User: The target is the ribonuclease VapC from Pseudomonadota.

Target sequence: MVIDTSAIIAIAFDEPEAGSFETRIADDPVRLISAATVFETSMVLESRLGEQGGSELDLWLHRINAEIVPVSADHSDQARRAWRRYGKGRHPAGLNFGDCFAYALAKLTNEPLLFKGNDFSETDIQAVTGIEREHPNI

Starting nanobody, numbered sequentially along the chain: QVQLQESGGGLVQPGGSLRLSCAASGSPISLYSMGWYRQPPGKQREWVATITRGGNLYYADSVKGRFAISRDNAKNTVYLQMNDLKPEDTAVYYCNASRYLLRSWGQGTQVTVSS

The two are predicted to dock like this:
């Protein structure tokens, strides 16, 4: 699978899907994350938690044995195609800068994307299935 | 960092009671939201109860009024008091400690409710 920022944030703040996301990650031997997604996630976590948020992200990525995939020219080209089709202000999916790199990695690897929310569901991306809300908002 | 070990599971008749314990080591449980989850035979894991760092209590609808979560910081232990047990409460029960991306699980304890 490819892991989007939205899934990591859901785990970090114990959102209703957090346990289900962890289960799907544990059950898949392939755990890819774009280097662009790592940076985006670090900014979100550090904005809320300070520098500790980035340190916890680094530890978590190591614990799940995630493969951090470099952004190449091929990723940039695919992200541009994703933005042309599904970009904010162009399509109801409204993909932002970071979304386009998560999408690009999933397309280039033919891996399903793990995400929360509706943006990617308005695209042709293959989603990780079987995500459950395990508890109410707490 | 935090290590969790559940105990107190067993075989009980319908309408009976059990108390599960979750002993923690390596870190104070006061730093974490503590929870109980269960996995019934052949089903997905489901949430049972949470006690937050601030002491707020949350329960799944299926266990409200029958189960009670509590915490003893001095013993570094979380409890689940289970009353009026039903066959559908049969599961492996897991303790969870959560603080942001720091999430730990116990090994689980089997609860079987059967005649």

Advisor: All structures and binding effects discussed here come from computed models of the complex, not from measurements.

User: The first trial is Y100H in the binder's CDR3, where the tyrosine rests against target F13, L49 and E56. How does it affect recognition of the target?

Advisor: Recognition is predicted to suffer, and the variant cannot be placed reliably on the target. The smaller, more polar histidine may cover F13 and L49 less well in this binding arrangement. The starting design remains the baseline.

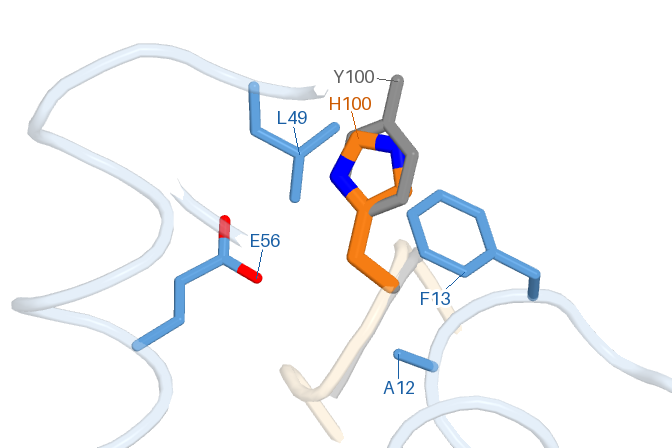
Y100H beside target A12, F13, L49 and E56, with the old side chain in gray, the new one in orange and target residues in blue. Dashes in these pictures mark polar contacts in a single prediction; only those that persist from model to model count as bonds in the text.

User: Is Y100L, replacing the same tyrosine, favourable or unfavourable for binding?

Advisor: Strongly unfavourable in the prediction, with no dependable binding mode. Leucine is hydrophobic but lacks a flat ring, so shape probably matters against target F13 and L49.

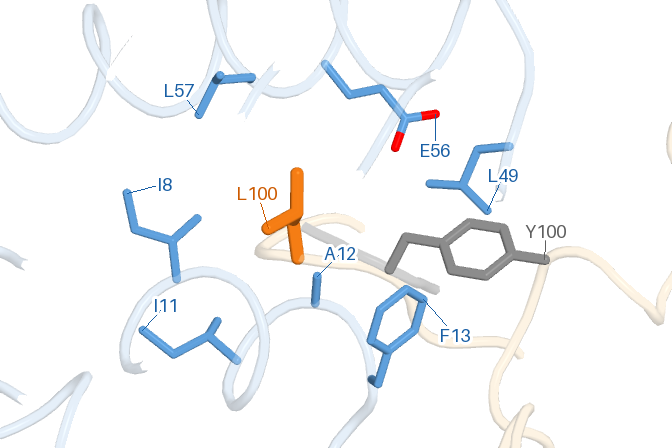
Y100L with target residues including F13, L49 and E56.

User: Binder R99, also in CDR3, only grazes target E56. What does R99Y do to complex formation?

Advisor: It is predicted to leave complex formation about the same. Y99 brushes target Q52 and E56, and the nanobody shifts. Binder S33 and Y37 gain hydrogen bonds to target D14 and E22, and binder W47 moves from target H135 and P136 to G19. Binder R45 loses its salt bridge to target E134. Gains and losses seem to cancel, and the mutation is not kept.

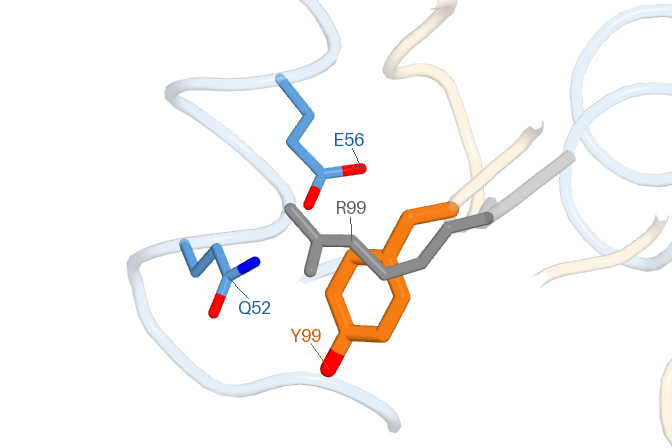
R99Y near target Q52 and E56.

User: Binder R103 in CDR3 forms salt bridges with target D14 and E22. What is the expected affinity change for R103Y?

Advisor: A large predicted decrease, leaving the binder's position uncertain. Tyrosine has no positive charge to offer those carboxylates, which is the likely cause.

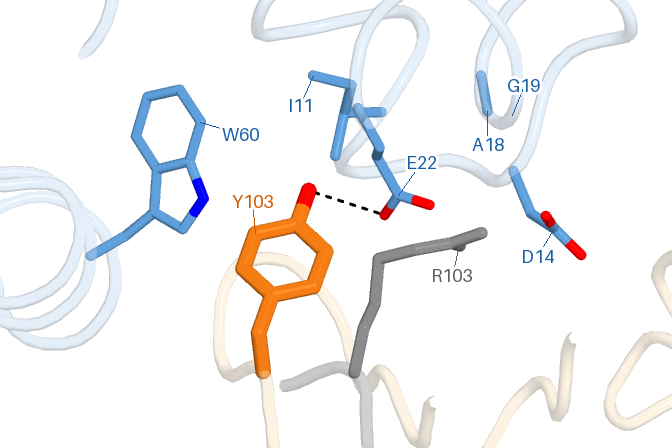
R103Y with target residues including D14, E22 and W60.

User: In the binder's CDR2, Y58 lies against I138, the target's last residue. What's the verdict on Y58L?

Advisor: Unfavourable, with much weaker predicted binding and no trustworthy placement. The broad ring may supply a surface that leucine cannot, though that contact hardly explains so large a loss.

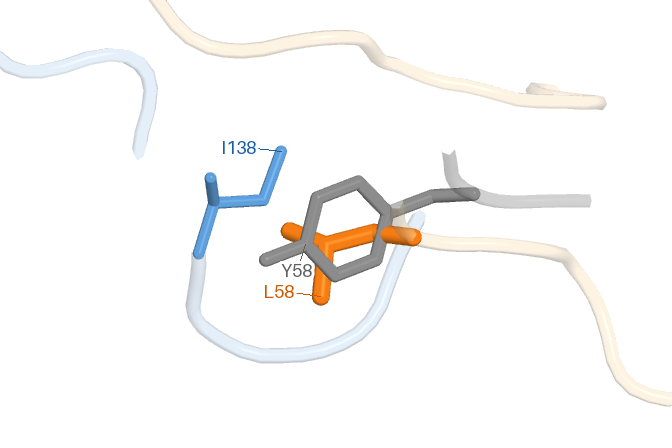
Y58L beside target I138.

User: Binder T52 in CDR2 just skims target I138, while L101 in CDR3 nestles among target I8, I11, A12, L57 and W60. How does T52A/L101A affect recognition?

Advisor: Predicted recognition suffers badly, and no convincing complex emerges. Alanine at 101 would leave that hydrophobic pocket largely empty, making it the likelier cause, but this trial cannot separate the two mutations.

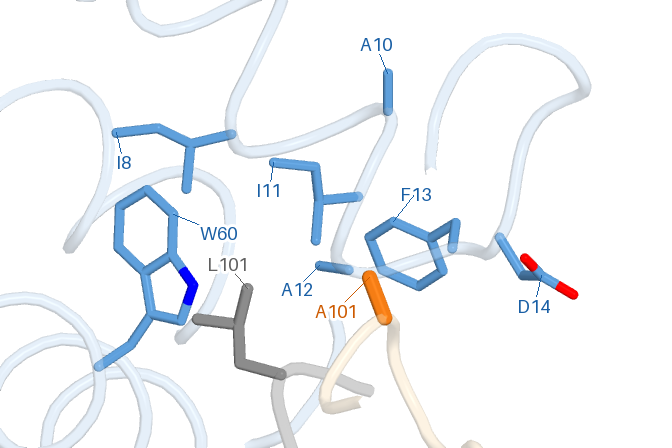
L101A, overlaid on the baseline's pose, with target residues including I8, I11, A12 and W60.

User: Back to binder R99 and its glancing contact with target E56. Is R99P favourable or unfavourable?

Advisor: Highly unfavourable, according to the model, which finds no reliable fit. Since tyrosine is tolerated here, losing the arginine is probably not the problem. Proline restricts the backbone and removes its amide hydrogen, which could distort the loop carrying L101.

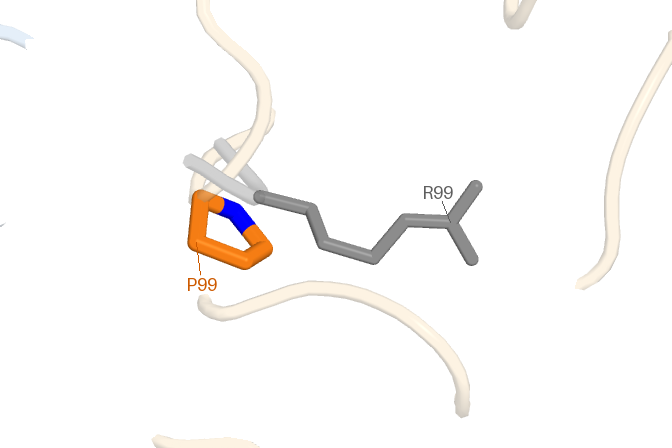
R99P overlaid on the baseline's pose, with no target residue close enough to be drawn.

User: And what does R99V, at that same lightly touching position, do to complex formation?

Advisor: Complex formation is predicted to be strongly favoured, and R99V becomes the baseline. V99 itself still only grazes target E56, but the nanobody repositions. Binder S33 and Y37 form hydrogen bonds with target D14 and E22, and binder Q44 meets target A26. The R45 salt bridge to target E134 goes, as do the W47 contacts with target H135 and P136.

R99Y makes much the same exchange without benefit, so these contacts cannot be the whole explanation. Valine, branched close to the backbone, may hold CDR3 in a better shape.

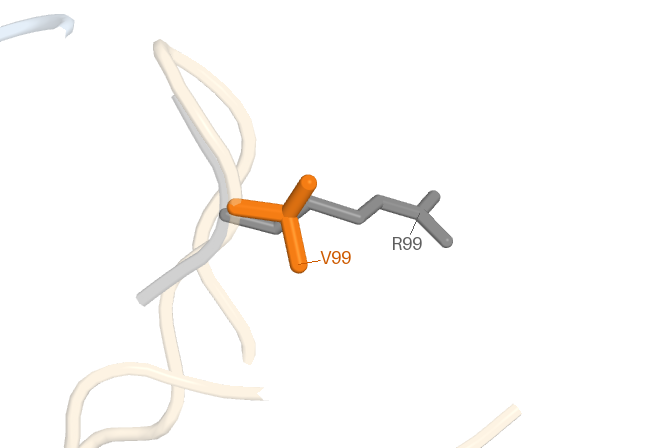
R99V, with no target residue near enough to be shown.

User: On this baseline, binder L101 contacts target I8, I11, A12, E56, L57 and W60, and its backbone forms hydrogen bonds with E56 and R63. What affinity change is expected for L101A alone?

Advisor: A large predicted decrease, with no well-defined complex. This time the loss belongs to position 101. Alanine could still make backbone hydrogen bonds, so the missing hydrophobic bulk is the probable reason.

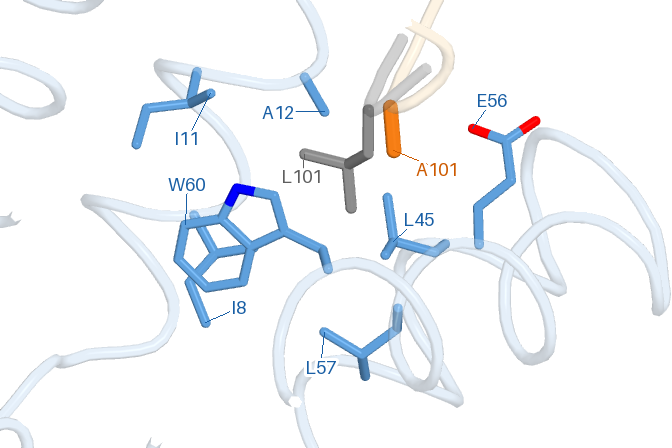
L101A overlaid on the baseline's pose, amid target residues including I8, I11, L57 and W60.

User: Binder Y100 now leans on target F13 and L49. What's the verdict on Y100R?

Advisor: Unfavourable: modelled binding is far weaker, and the placement becomes unreliable. A long, charged side chain seems a poor partner for these nonpolar residues, even with acidic E56 nearby.

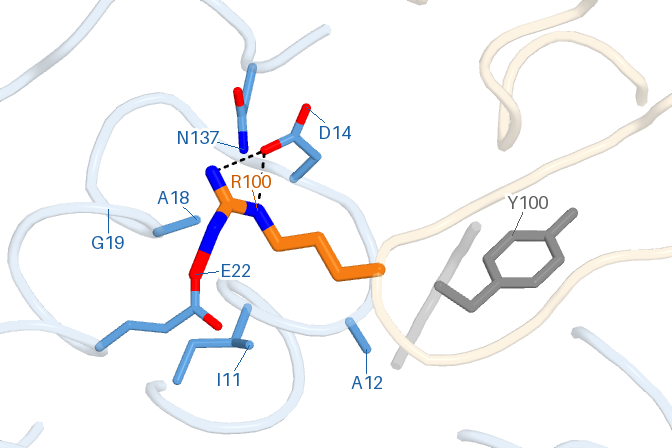
Y100R with target residues including I11, A12, D14 and E22.

User: How does L101M, replacing the leucine in the pocket by target I8, I11, L57 and W60, affect recognition?

Advisor: Recognition is predicted to suffer greatly, and the model cannot settle the binder on the target. Methionine is similar in size and also hydrophobic, but it is unbranched and more flexible. The pocket appears to select for leucine's shape.

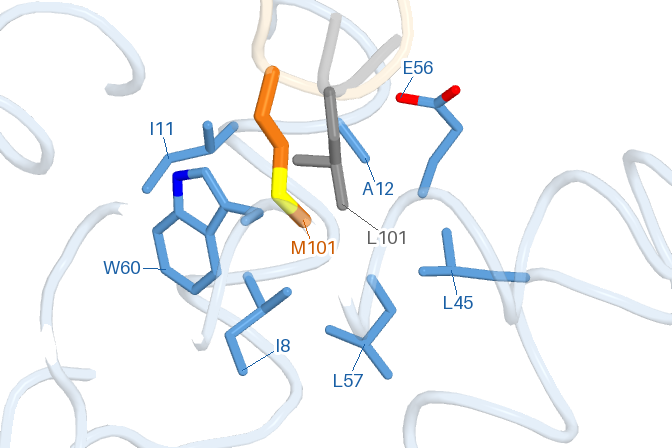
L101M among target residues including I8, I11, L45, L57 and W60.

User: Binder R103 now has a salt bridge to target E22 but sits near the like-charged target R63. Is R103Y favourable or unfavourable on this baseline?

Advisor: Again very unfavourable in the prediction, with no credible binding mode. Any relief from repulsion by R63 appears to be outweighed by losing the E22 salt bridge.

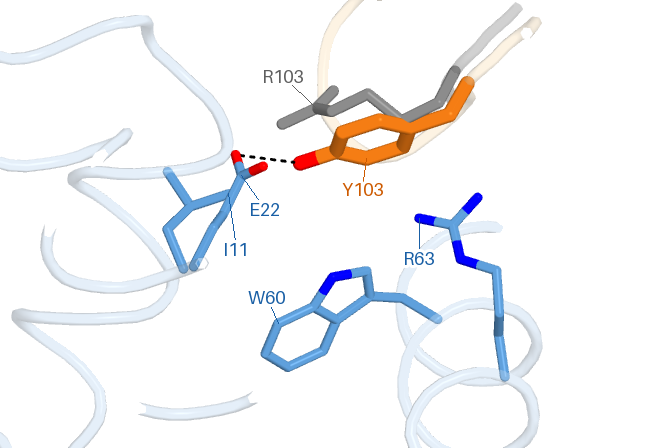
R103Y near target I11, E22, W60 and R63.

User: Binder Y58 now rests on target P16 and E134, and L101 occupies its hydrophobic pocket. What does Y58F/L101F do to complex formation?

Advisor: Complex formation is predicted to be strongly disfavoured. F101 keeps the pocket contacts and reaches target L45, but of its backbone hydrogen bonds only the one to R63 survives. F58 moves to target I138.

The nanobody slips back toward its starting arrangement, regaining the R45 and W47 contacts with the target's tail and losing those of S33, Y37 and Q44. The bulkier F101 may force this, or the missing hydroxyl at 58 may matter, and the pair leaves that open.

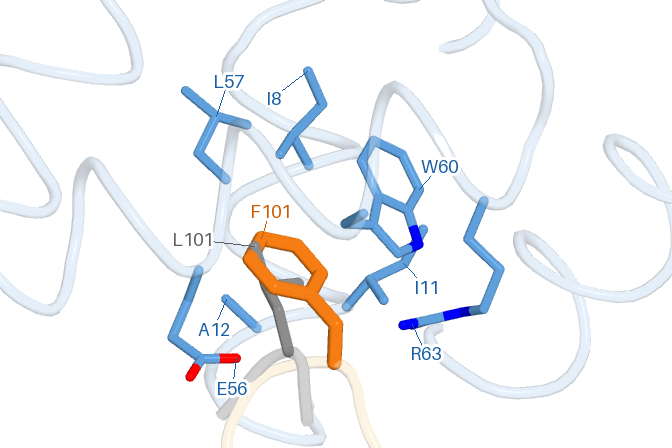
L101F with target residues including I8, I11, E56, W60 and R63.

User: What is the expected affinity change for R103E, which reverses the binder's charge near target E22 and R63?

Advisor: A large predicted decrease, and the complex is no longer modelled with confidence. Glutamate could in principle pair with R63, but it would face a like charge at E22. Together with R103Y, this suggests that E22 is the partner that matters.

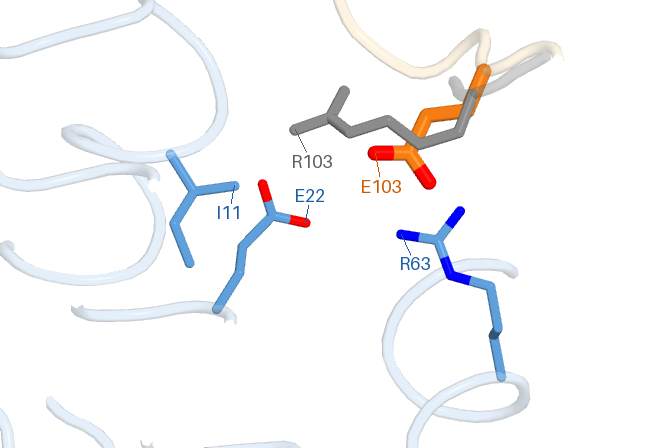
R103E overlaid on the baseline's pose, near target I11, E22 and R63.

User: Binder Y58 contacts target P16 and E134, and L102 in CDR3 lies against target E56. What's the verdict on Y58L/L102R?

Advisor: Unfavourable, with far weaker predicted binding and no dependable placement. Y58L is damaging by itself in the starting design, so it is a plausible cause. The pair says little about R102 alone.

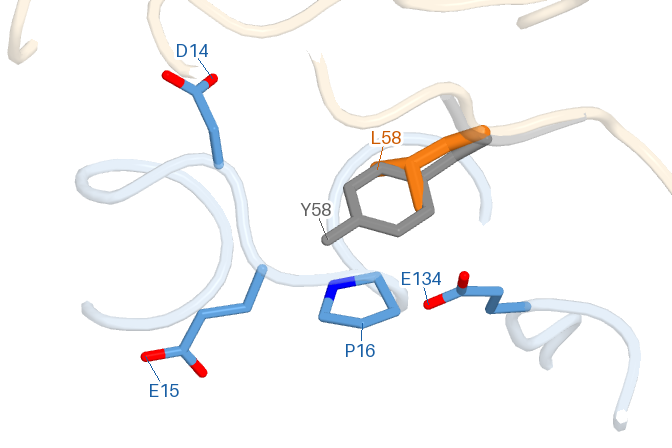
Y58L overlaid on the baseline's pose, with target D14, E15, P16 and E134.

User: How does Y100H affect recognition on the R99V baseline, where the tyrosine touches target F13 and L49?

Advisor: Recognition is predicted to improve, and R99V/Y100H becomes the baseline. H100 keeps the contacts with F13 and L49, offering a flat ring that leucine and arginine lack.

The same mutation hurts the starting design, so its effect depends on context. Perhaps the shifted arrangement suits a smaller ring, but the contacts do not explain the gain.

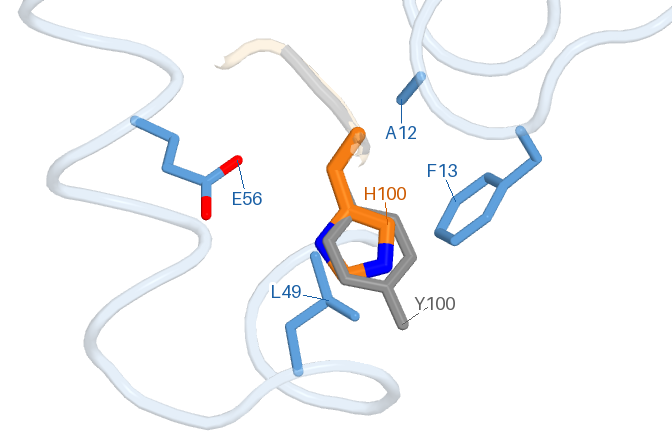
Y100H alongside target A12, F13, L49 and E56.

User: The binder's own L57, in CDR2, makes only slight contact with target H135, P136 and N137. Is L57F favourable or unfavourable?

Advisor: Neither; it looks neutral in the prediction. F57 makes no lasting contact with the target, so this position probably contributes little with either side chain. The baseline is unchanged.

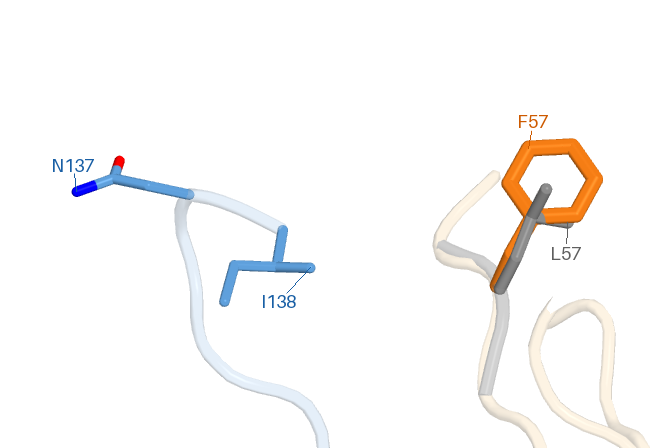
L57F near target N137 and I138.

User: Binder L31 in CDR1 has no consistent contact with the target, and L102 lies against target E56. What does L31D/L102R do to complex formation?

Advisor: Complex formation is predicted to be favoured, and both mutations are kept. D31 also stays clear of the target, while R102 retains the contact with E56 and adds a salt bridge to it.

That charge pairing is a plausible source of the gain, though neither mutation is tested alone. It also strengthens the suspicion that Y58L causes the loss in Y58L/L102R.

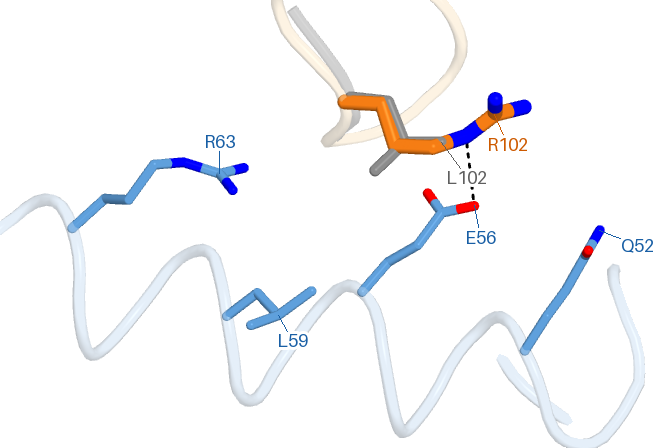
L102R with target Q52, E56, L59 and R63.

User: Which design is best overall?

Advisor: L31D/R99V/Y100H/L102R, which has a confidently modelled interface and is predicted to bind far better than the starting design.

Final sequence: QVQLQESGGGLVQPGGSLRLSCAASGSPISDYSMGWYRQPPGKQREWVATITRGGNLYYADSVKGRFAISRDNAKNTVYLQMNDLKPEDTAVYYCNASVHLRRSWGQGTQVTVSS

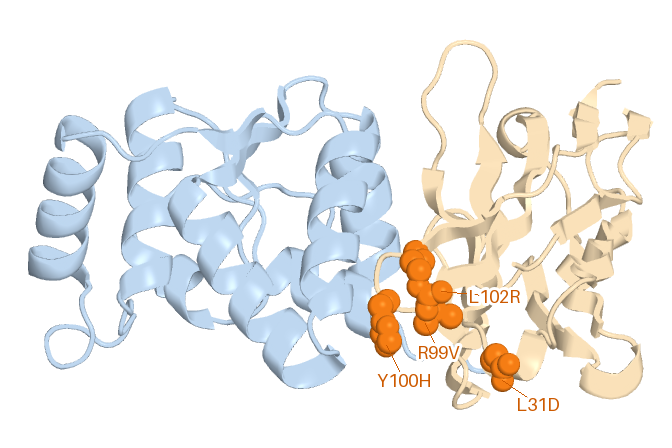
The whole final complex, with the target in pale blue, the binder in pale orange and side chains that differ from the start as orange spheres.

User: What does this target want from a binder?

Advisor: The predictions favour a CDR3 that fills a hydrophobic pocket and pairs with the acidic residues around it. Binder 101 is best as leucine, set among target I8, I11, A12, L57 and W60. Position 100 favours a flat ring against target F13 and L49, with histidine preferred once valine is at 99. That valine hardly touches the target and probably helps through loop shape. Arginine at 103 pairs with target E22, and arginine at 102 with E56, although the latter's benefit is seen only alongside L31D.

Outside CDR3, the models favour keeping binder Y58 against target P16, E134 and P136. Further support comes from binder S33 and R53 pairing with target D14, Y37 with E22, and K64 with E134, though none of these is mutated in a trial.

The predictions argue against proline at 99, leucine or arginine at 100, alanine or methionine at 101, tyrosine or glutamate at 103, leucine at 58, and the Y58F/L101F pair. They also suggest that a rejected mutation deserves another look once the binder shifts on the target.